The target was a tail assembly chaperone from unclassified Caudoviricetes: MANKRTEVAENTMDSGIGEFMVGGKPRTLKFTAAARYRLFLNIPQDEIQNYIASESFKITALSLLLYGKEYVGKTVDEVLERFEDDELMDTEMEIIVGWVRQRTINFMLKEAEEVSKMLEQVMPRATELNNTLIGSQDSISKK

The starting antibody Fv, numbered sequentially along each chain, was: VH: QVQLQQSGPELEKPGASVKISCKASGYPLTFNQMNWVKQSHGKSLEWIGLINSYLDHISYNQKFRGKATLTVDKSSSTAYMDLLSLTSEDSAVYFCARFPTVLVKEDYWGSGTPVTVSS VL: DIELTQSPAIMSASPGEKVTMTCSASSSVRSIHWYQQKSGTSPKRWIYDTSNLDSGVPGRFSGSGSGNSYSLTISSVEAEDDATYYCQQSTSESSTFGSGTKVEIK

Co-folded model of the target and the binder:
Amino acid sequence: MANKRTEVAENTMDSGIGEFMVGGKPRTLKFTAAARYRLFLNIPQDEIQNYIASESFKITALSLLLYGKEYVGKTVDEVLERFEDDELMDTEMEIIVGWVRQRTINFMLKEAEEVSKMLEQVMPRATELNNTLIGSQDSISKK
Amino acid sequence: QVQLQQSGPELEKPGASVKISCKASGYPLTFNQMNWVKQSHGKSLEWIGLINSYLDHISYNQKFRGKATLTVDKSSSTAYMDLLSLTSEDSAVYFCARFPTVLVKEDYWGSGTPVTVSS
Amino acid sequence: DIELTQSPAIMSASPGEKVTMTCSASSSVRSIHWYQQKSGTSPKRWIYDTSNLDSGVPGRFSGSGSGNSYSLTISSVEAEDDATYYCQQSTSESSTFGSGTKVEIK
Repeated sequence: MANKRTEVAENTMDSGIGEFMVGGKPRTLKFTAAARYRLFLNIPQDEIQNYIASESFKITALSLLLYGKEYVGKTVDEVLERFEDDELMDTEMEIIVGWVRQRTINFMLKEAEEVSKMLEQVMPRATELNNTLIGSQDSISKK
Repeated sequence: QVQLQQSGPELEKPGASVKISCKASGYPLTFNQMNWVKQSHGKSLEWIGLINSYLDHISYNQKFRGKATLTVDKSSSTAYMDLLSLTSEDSAVYFCARFPTVLVKEDYWGSGTPVTVSS
Repeated sequence: DIELTQSPAIMSASPGEKVTMTCSASSSVRSIHWYQQKSGTSPKRWIYDTSNLDSGVPGRFSGSGSGNSYSLTISSVEAEDDATYYCQQSTSESSTFGSGTKVEIK
């Protein structure tokens, strides 16, 4: 079961597309890079973990995935009214939001891994260059 | 950080027009509704209208239709308000403001642009 | 169009007093917001969605209400609370501000 999550990440057919029930009817939802950007718009870096777990994140994610760009400027009250009109069930919301959370976390972990790999490649080269400079100038044995 | 930088004070004669600017920095204006608010000396706040630069949508308070015109230059992230046919009743401080939405949860206001109309 | 009427227009209070101001809507609304404005400054959102304090707002402030009737209470006023308070109703299509309540701290 844990390997299933790892397999999905490695074997990525993760197109950002999922099928969900919305008001008891099947819907295909897309969690694009643009939606991810908007989901974190103006969220301070040090508040991201708290935000991902919050009710604010849930409402924003559902609004973007279900209603798209025409809801960019809507208030929370307007979105909640739309949820009621669409008869969106709590269980349906939690499934969609859970999927968004998992994709967001996976994306963040993948980016951190890529930066770490880049830093590892640069660090040996920076050390090598520093040793060359020391060797061609005065012998500075420390540093 | 997000800032709304408004143009400076205006002194005008009756019958003139004025154009007030509001430059947004710290995030793209294309994700922003820009509201405009009038405050006459010693009086309450009056909402003038809003422009949604992403949906190309404008909504005016009925009182200000024909008085105010709202526009946006997306390339410079600057919102504008034109006030037409100025009278002494238009003397006020004019604010641009970003009211919270689902996407942008924080409240932002410009420092205000004083407009004085005197004969 | 929704009209918001605030009462009282002006009030005086001494430090430590409890003050309450009201905001009445001409038709039922889902929630309202409160703004604080000090002389010579821009308004600042103070309470949102009826009862939630904005960041940095002292705990002596509270908001309540529903439907047509809303209130802002300061449990024990301080000198820094000297300001005008506005209620607001806002949608993606329009916004309305109340008439304002000026609080003068003696």

Every structure and outcome here was predicted by computer, and none was measured.

In the first mutant, heavy-chain Y54K rendered the binder far less potent in the prediction. The tyrosine, in CDR-H2, had hydrogen-bonded to target R38 and rested against target K69 and V72. With lysine, the antibody could not be placed reliably, so we can only infer that a positive charge was unwelcome beside two basic residues.

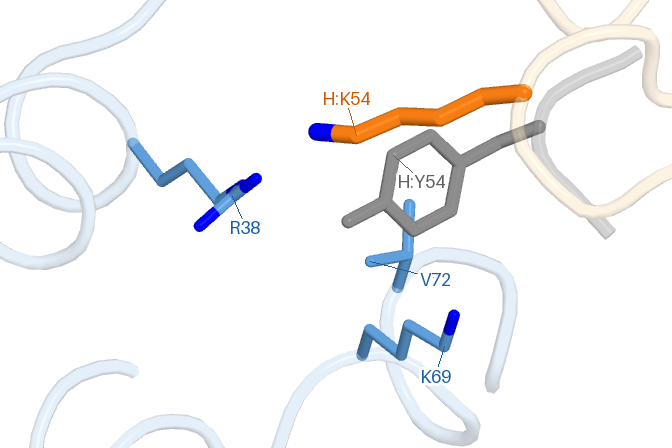
Heavy-chain Y54K is laid onto the earlier pose, with the old side chain gray, the new one orange, and target R38, K69 and V72 blue. Only one of the repeated predictions is pictured each time, with dashes for its possible hydrogen bonds; the text goes by what most predictions agree on, which may be fewer bonds.

The starting binder was next changed by heavy-chain Y54E, and what followed was enhanced predicted binding. The glutamate gave up the tyrosine's contacts and formed no lasting ones of its own, so contacts did not explain the gain. A general attraction to the basic patch would fit both this result and the lysine's. This mutant became the current lead.

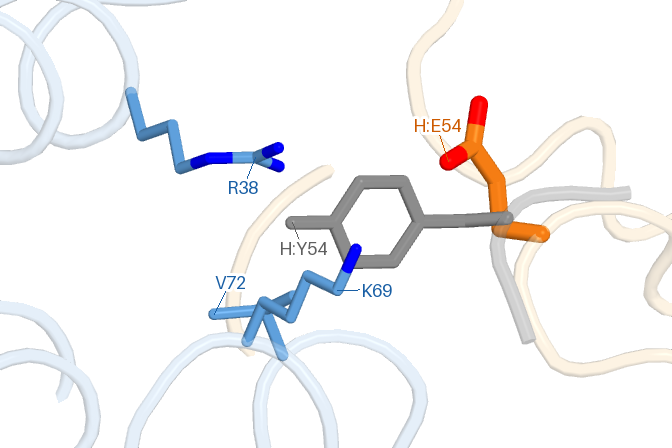
Heavy-chain Y54E is shown with target R38, K69 and V72.

The thing to know about heavy-chain V104R is that it weakened the modelled interaction. This CDR-H3 valine had only grazed target N42, and the arginine did little more, brushing target L41 and N42. Meanwhile, heavy-chain F31 lost its packing against target R38. The long, charged side chain may have disturbed its neighbourhood without finding a partner, and valine stayed.

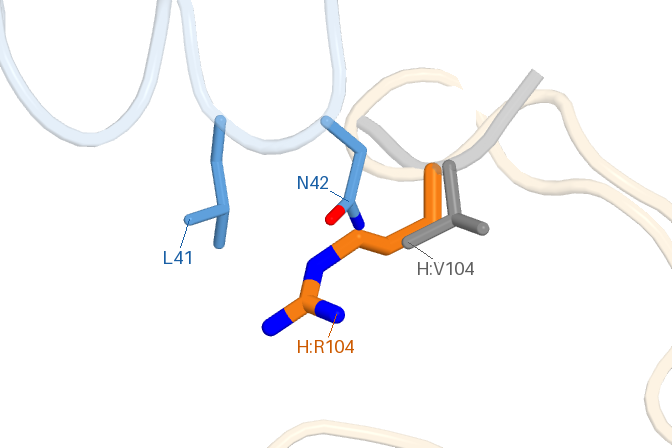
Heavy-chain V104R appears beside target L41 and N42.

Then came heavy-chain L103K, next door in CDR-H3: a large predicted regression from the current lead. Leucine had nestled against target R38, L41 and V72. Lysine instead hydrogen-bonded to the backbone of target R38, L39 and L41 and lay against target I43 and T60, while heavy-chain K105 lost its hydrogen bond to that threonine. The new polar bonds apparently could not pay for disrupting the fit and putting a charge in a greasy spot. Leucine was kept.

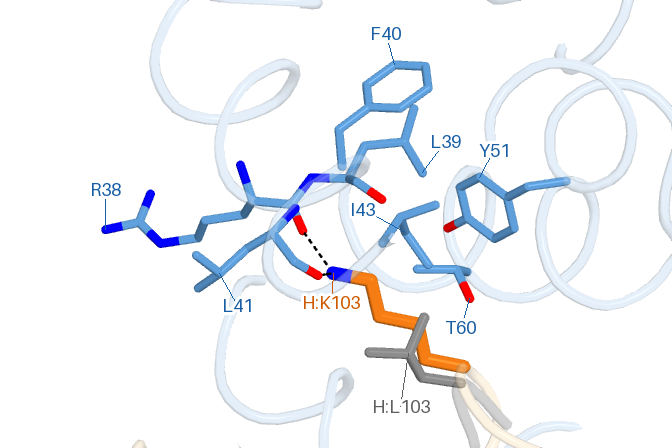
Heavy-chain L103K is shown with the old binder laid onto the new pose, among target residues including R38, L39, L41, I43 and T60.

The computed affinity of the heavy-chain N32A mutant, set against the current lead, came out ahead. Neither residue at this CDR-H1 position touched the target consistently, but heavy-chain F31 gained packing against target Y37, and heavy-chain E54 against target K69. The benefit was probably indirect, with a smaller side chain letting the loops settle differently. The current lead now carried heavy-chain N32A+Y54E.

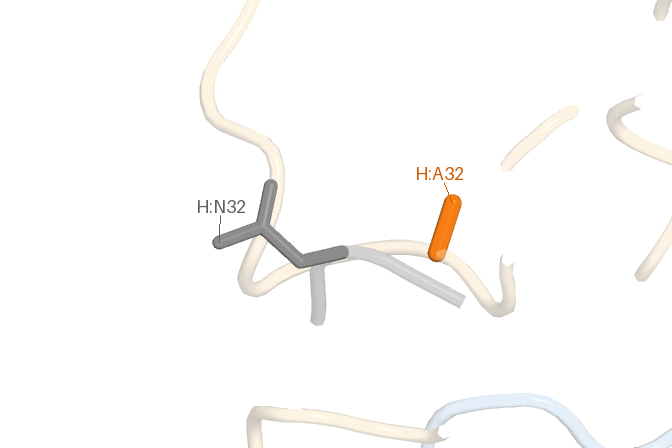
Heavy-chain N32A is shown with the old binder laid onto the new pose and no target residue near enough to draw.

In the predictions, light-chain S92E appeared to compromise binding severely. This CDR-L3 serine had hydrogen-bonded to target K74 and E78, leaned on that lysine, and bonded to the glutamate through its backbone too. The mutant yielded no trustworthy binding arrangement and was dropped. Plausibly, glutamate was too long for this network and was repelled by target E78.

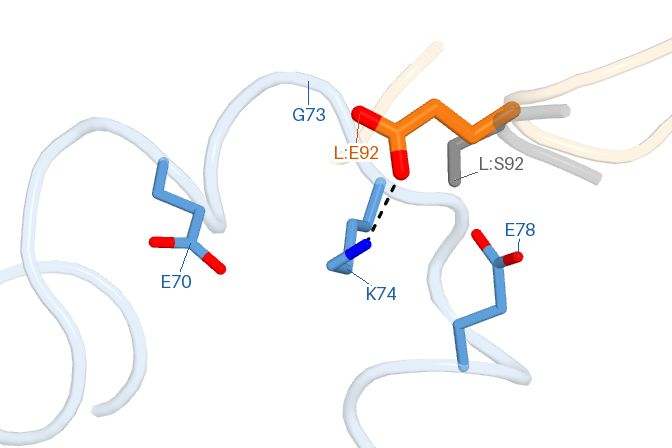
Light-chain S92E is drawn with target E70, G73, K74 and E78.

Light-chain R30K, in CDR-L1, left the binder about as potent as before in the model. Arginine had lain against target D77 and E81 and formed salt bridges with target D77 and E84, whereas lysine kept only the packing against D77. Those bridges seemingly mattered little, or a positive charge near this acidic stretch was enough. The current lead retained arginine.

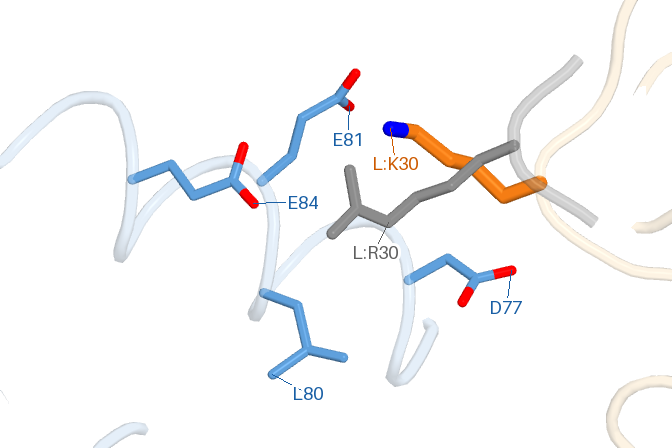
Light-chain R30K appears with target D77, L80, E81 and E84.

The binder was then changed by heavy-chain E54F, and the predicted consequence was impairment. In the current lead, this glutamate by now formed a salt bridge with target R38 and touched target K69 and V72. Phenylalanine preserved the packing but could not pair charges. Heavy-chain F31 also came away from target R38, and light-chain S92 lost its hydrogen bond to target K74. Taken with tyrosine and lysine, this suggested that negative charge served better here than an aromatic ring or a positive charge, and glutamate stayed.

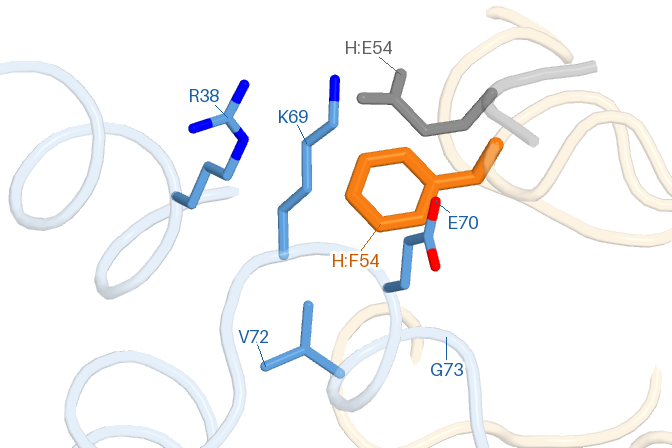
Heavy-chain E54F is shown with target R38, K69, E70, V72 and G73.

The point about light-chain S31Y is that it weakened the predicted interaction. In CDR-L1, the serine's hydrogen bond to target D77 gave way to simple packing by tyrosine. A close approach between the like charges of light-chain D49 and target D77 also disappeared, but any relief was evidently insufficient. A short hydroxyl side chain seemed better placed for this aspartate, and serine remained.

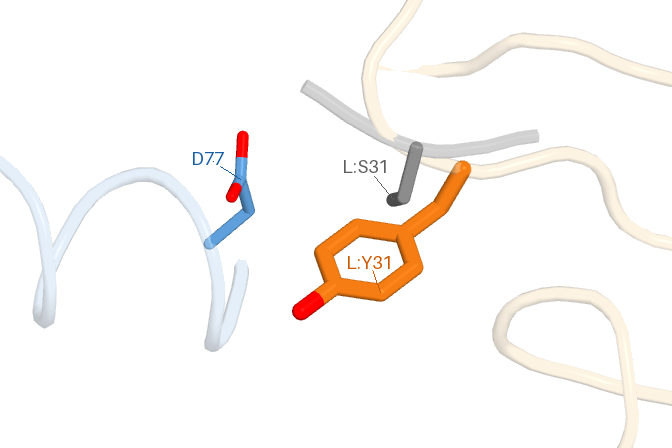
Light-chain S31Y is drawn beside target D77.

Next was heavy-chain T30Q, in CDR-H1: essentially no predicted change from the current lead. Both side chains merely skimmed target V72, as one might expect at a tolerant edge. Heavy-chain E54 lost its salt bridge with target R38, which suggested that this particular pairing was dispensable. The substitution was not carried forward.

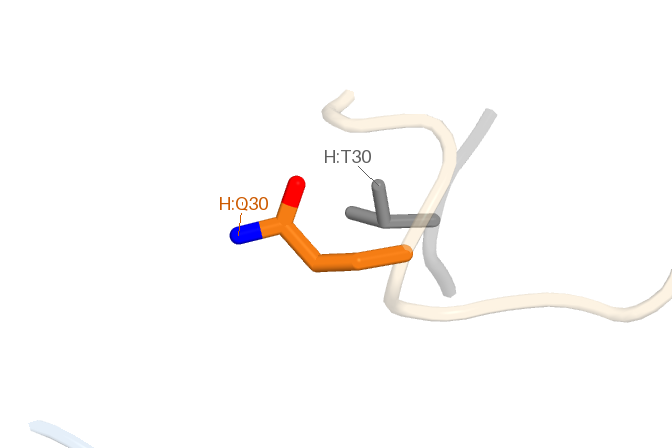
Heavy-chain T30Q is shown with no target residue close enough to include.

The expected affinity of the heavy-chain V102W mutant came out far behind the current lead. This CDR-H3 valine had fitted against target I59, T60 and V79, while its backbone hydrogen-bonded to target T60 and to the backbone of target K74. With tryptophan, no dependable model of the complex emerged. The likely reading is that the large ring could not fit where the main chain had to approach so closely. Valine was retained.

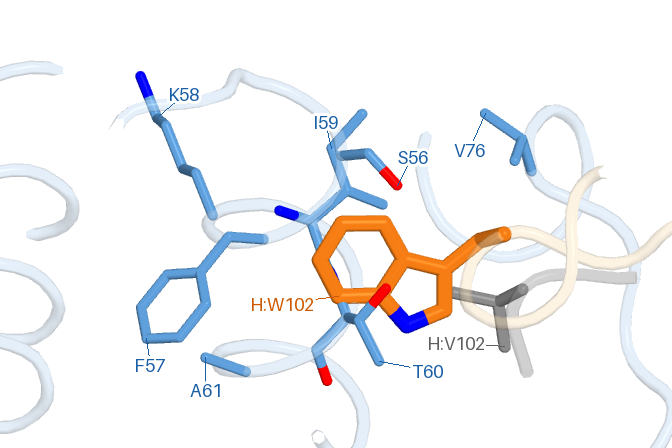
Heavy-chain V102W is laid onto the earlier pose, among target residues including S56, I59, T60 and V76.

By the calculations, heavy-chain T101I appeared to compromise binding badly. Threonine, also in CDR-H3, had sat against target G73, and isoleucine reached target K74 as well. Elsewhere, however, heavy-chain E54 lost its salt bridge with target R38 and its packing against target K69, and heavy-chain K105 lost its hydrogen bond to target T60. Extra bulk, or the missing hydroxyl, may have shifted the wider interface. The current lead stood.

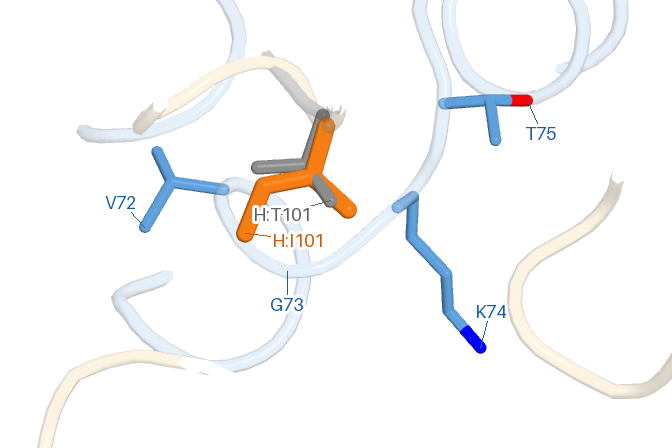
Heavy-chain T101I appears with target V72, G73, K74 and T75.

Light-chain S92G rendered the binder less potent, as modelled. Glycine kept the backbone hydrogen bond to target E78 but lost the serine's side-chain bonds to target K74 and E78, along with its packing on the lysine. Since both removing this side chain and replacing it with glutamate had hurt, the small, neutral hydroxyl seemed valuable in itself. Serine stayed.

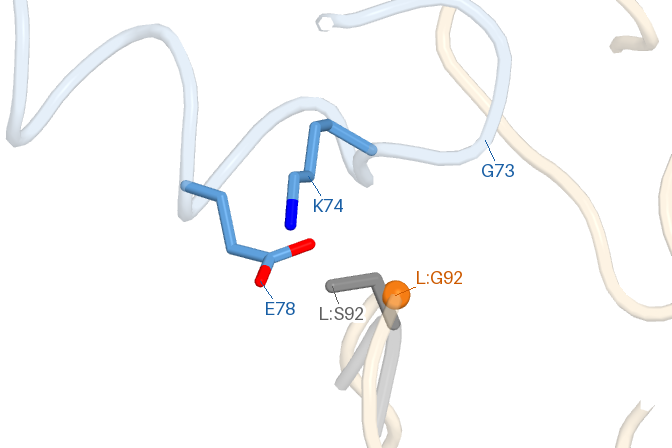
Light-chain S92G is drawn with target G73, K74 and E78.

The binder was changed by heavy-chain S53A, in CDR-H2, and what followed was a predicted enhancement. Neither serine nor alanine held a persistent contact with the target, but the backbone of heavy-chain G26 gained a hydrogen bond to target N42. A subtle repositioning of the loops was a possible cause, although the local contacts offered no explanation. This substitution joined the current lead.

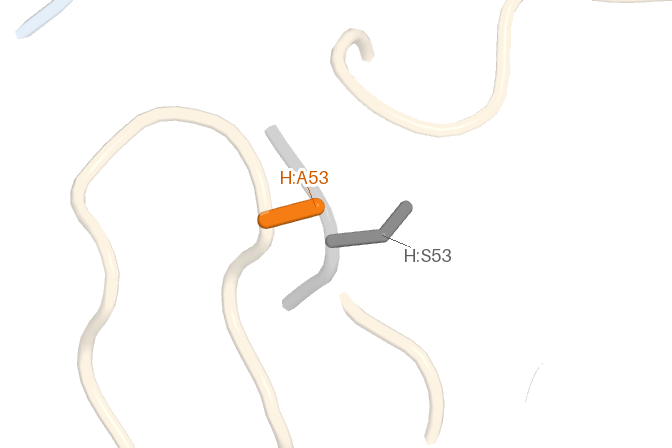
Heavy-chain S53A is shown with no target residue within drawing distance.

The best design overall therefore carried heavy-chain N32A+S53A+Y54E. It was predicted to bind far better than the starting antibody, through a confidently modelled interface. Its sequence was: VH: QVQLQQSGPELEKPGASVKISCKASGYPLTFAQMNWVKQSHGKSLEWIGLINAELDHISYNQKFRGKATLTVDKSSSTAYMDLLSLTSEDSAVYFCARFPTVLVKEDYWGSGTPVTVSS VL: DIELTQSPAIMSASPGEKVTMTCSASSSVRSIHWYQQKSGTSPKRWIYDTSNLDSGVPGRFSGSGSGNSYSLTISSVEAEDDATYYCQQSTSESSTFGSGTKVEIK

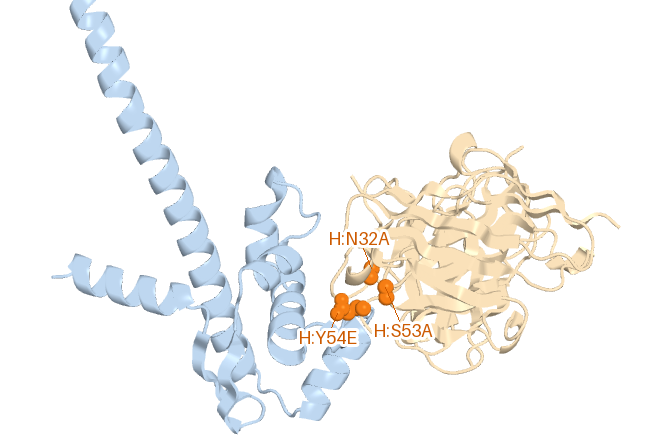
The whole final complex is shown with the target pale blue, the binder pale orange, and the side chains of heavy-chain N32A+S53A+Y54E as orange spheres.

So what did this target want from a binder? At the centre, the predictions favored a closely fitted CDR-H3. Heavy-chain V102 supplied a compact hydrophobic side chain against target I59, S63, V76 and V79, with backbone bonds to target T60 and K74. Heavy-chain L103 covered target L64 and V72, the small heavy-chain T101 met target G73, and heavy-chain K105 hydrogen-bonded to target T60.

Around that core, they favored serine at light-chain 92 for target K74 and E78, serine over tyrosine at light-chain 31, and either arginine or lysine at light-chain 30. Heavy-chain 54 did best with an acid near target R38 and K69, finally pairing with the latter. The aromatic heavy-chain F31 lay against target Y37, R38 and L41, and alanines at heavy-chain 32 and 53 helped without steady contacts of their own.

The predictions argued against positive charge at heavy-chain 54, 103 or 104, extra bulk at heavy-chain 101 or 102, and either glutamate or glycine at light-chain 92. They also warned against gaining contacts at one residue while losing the fit of those around it.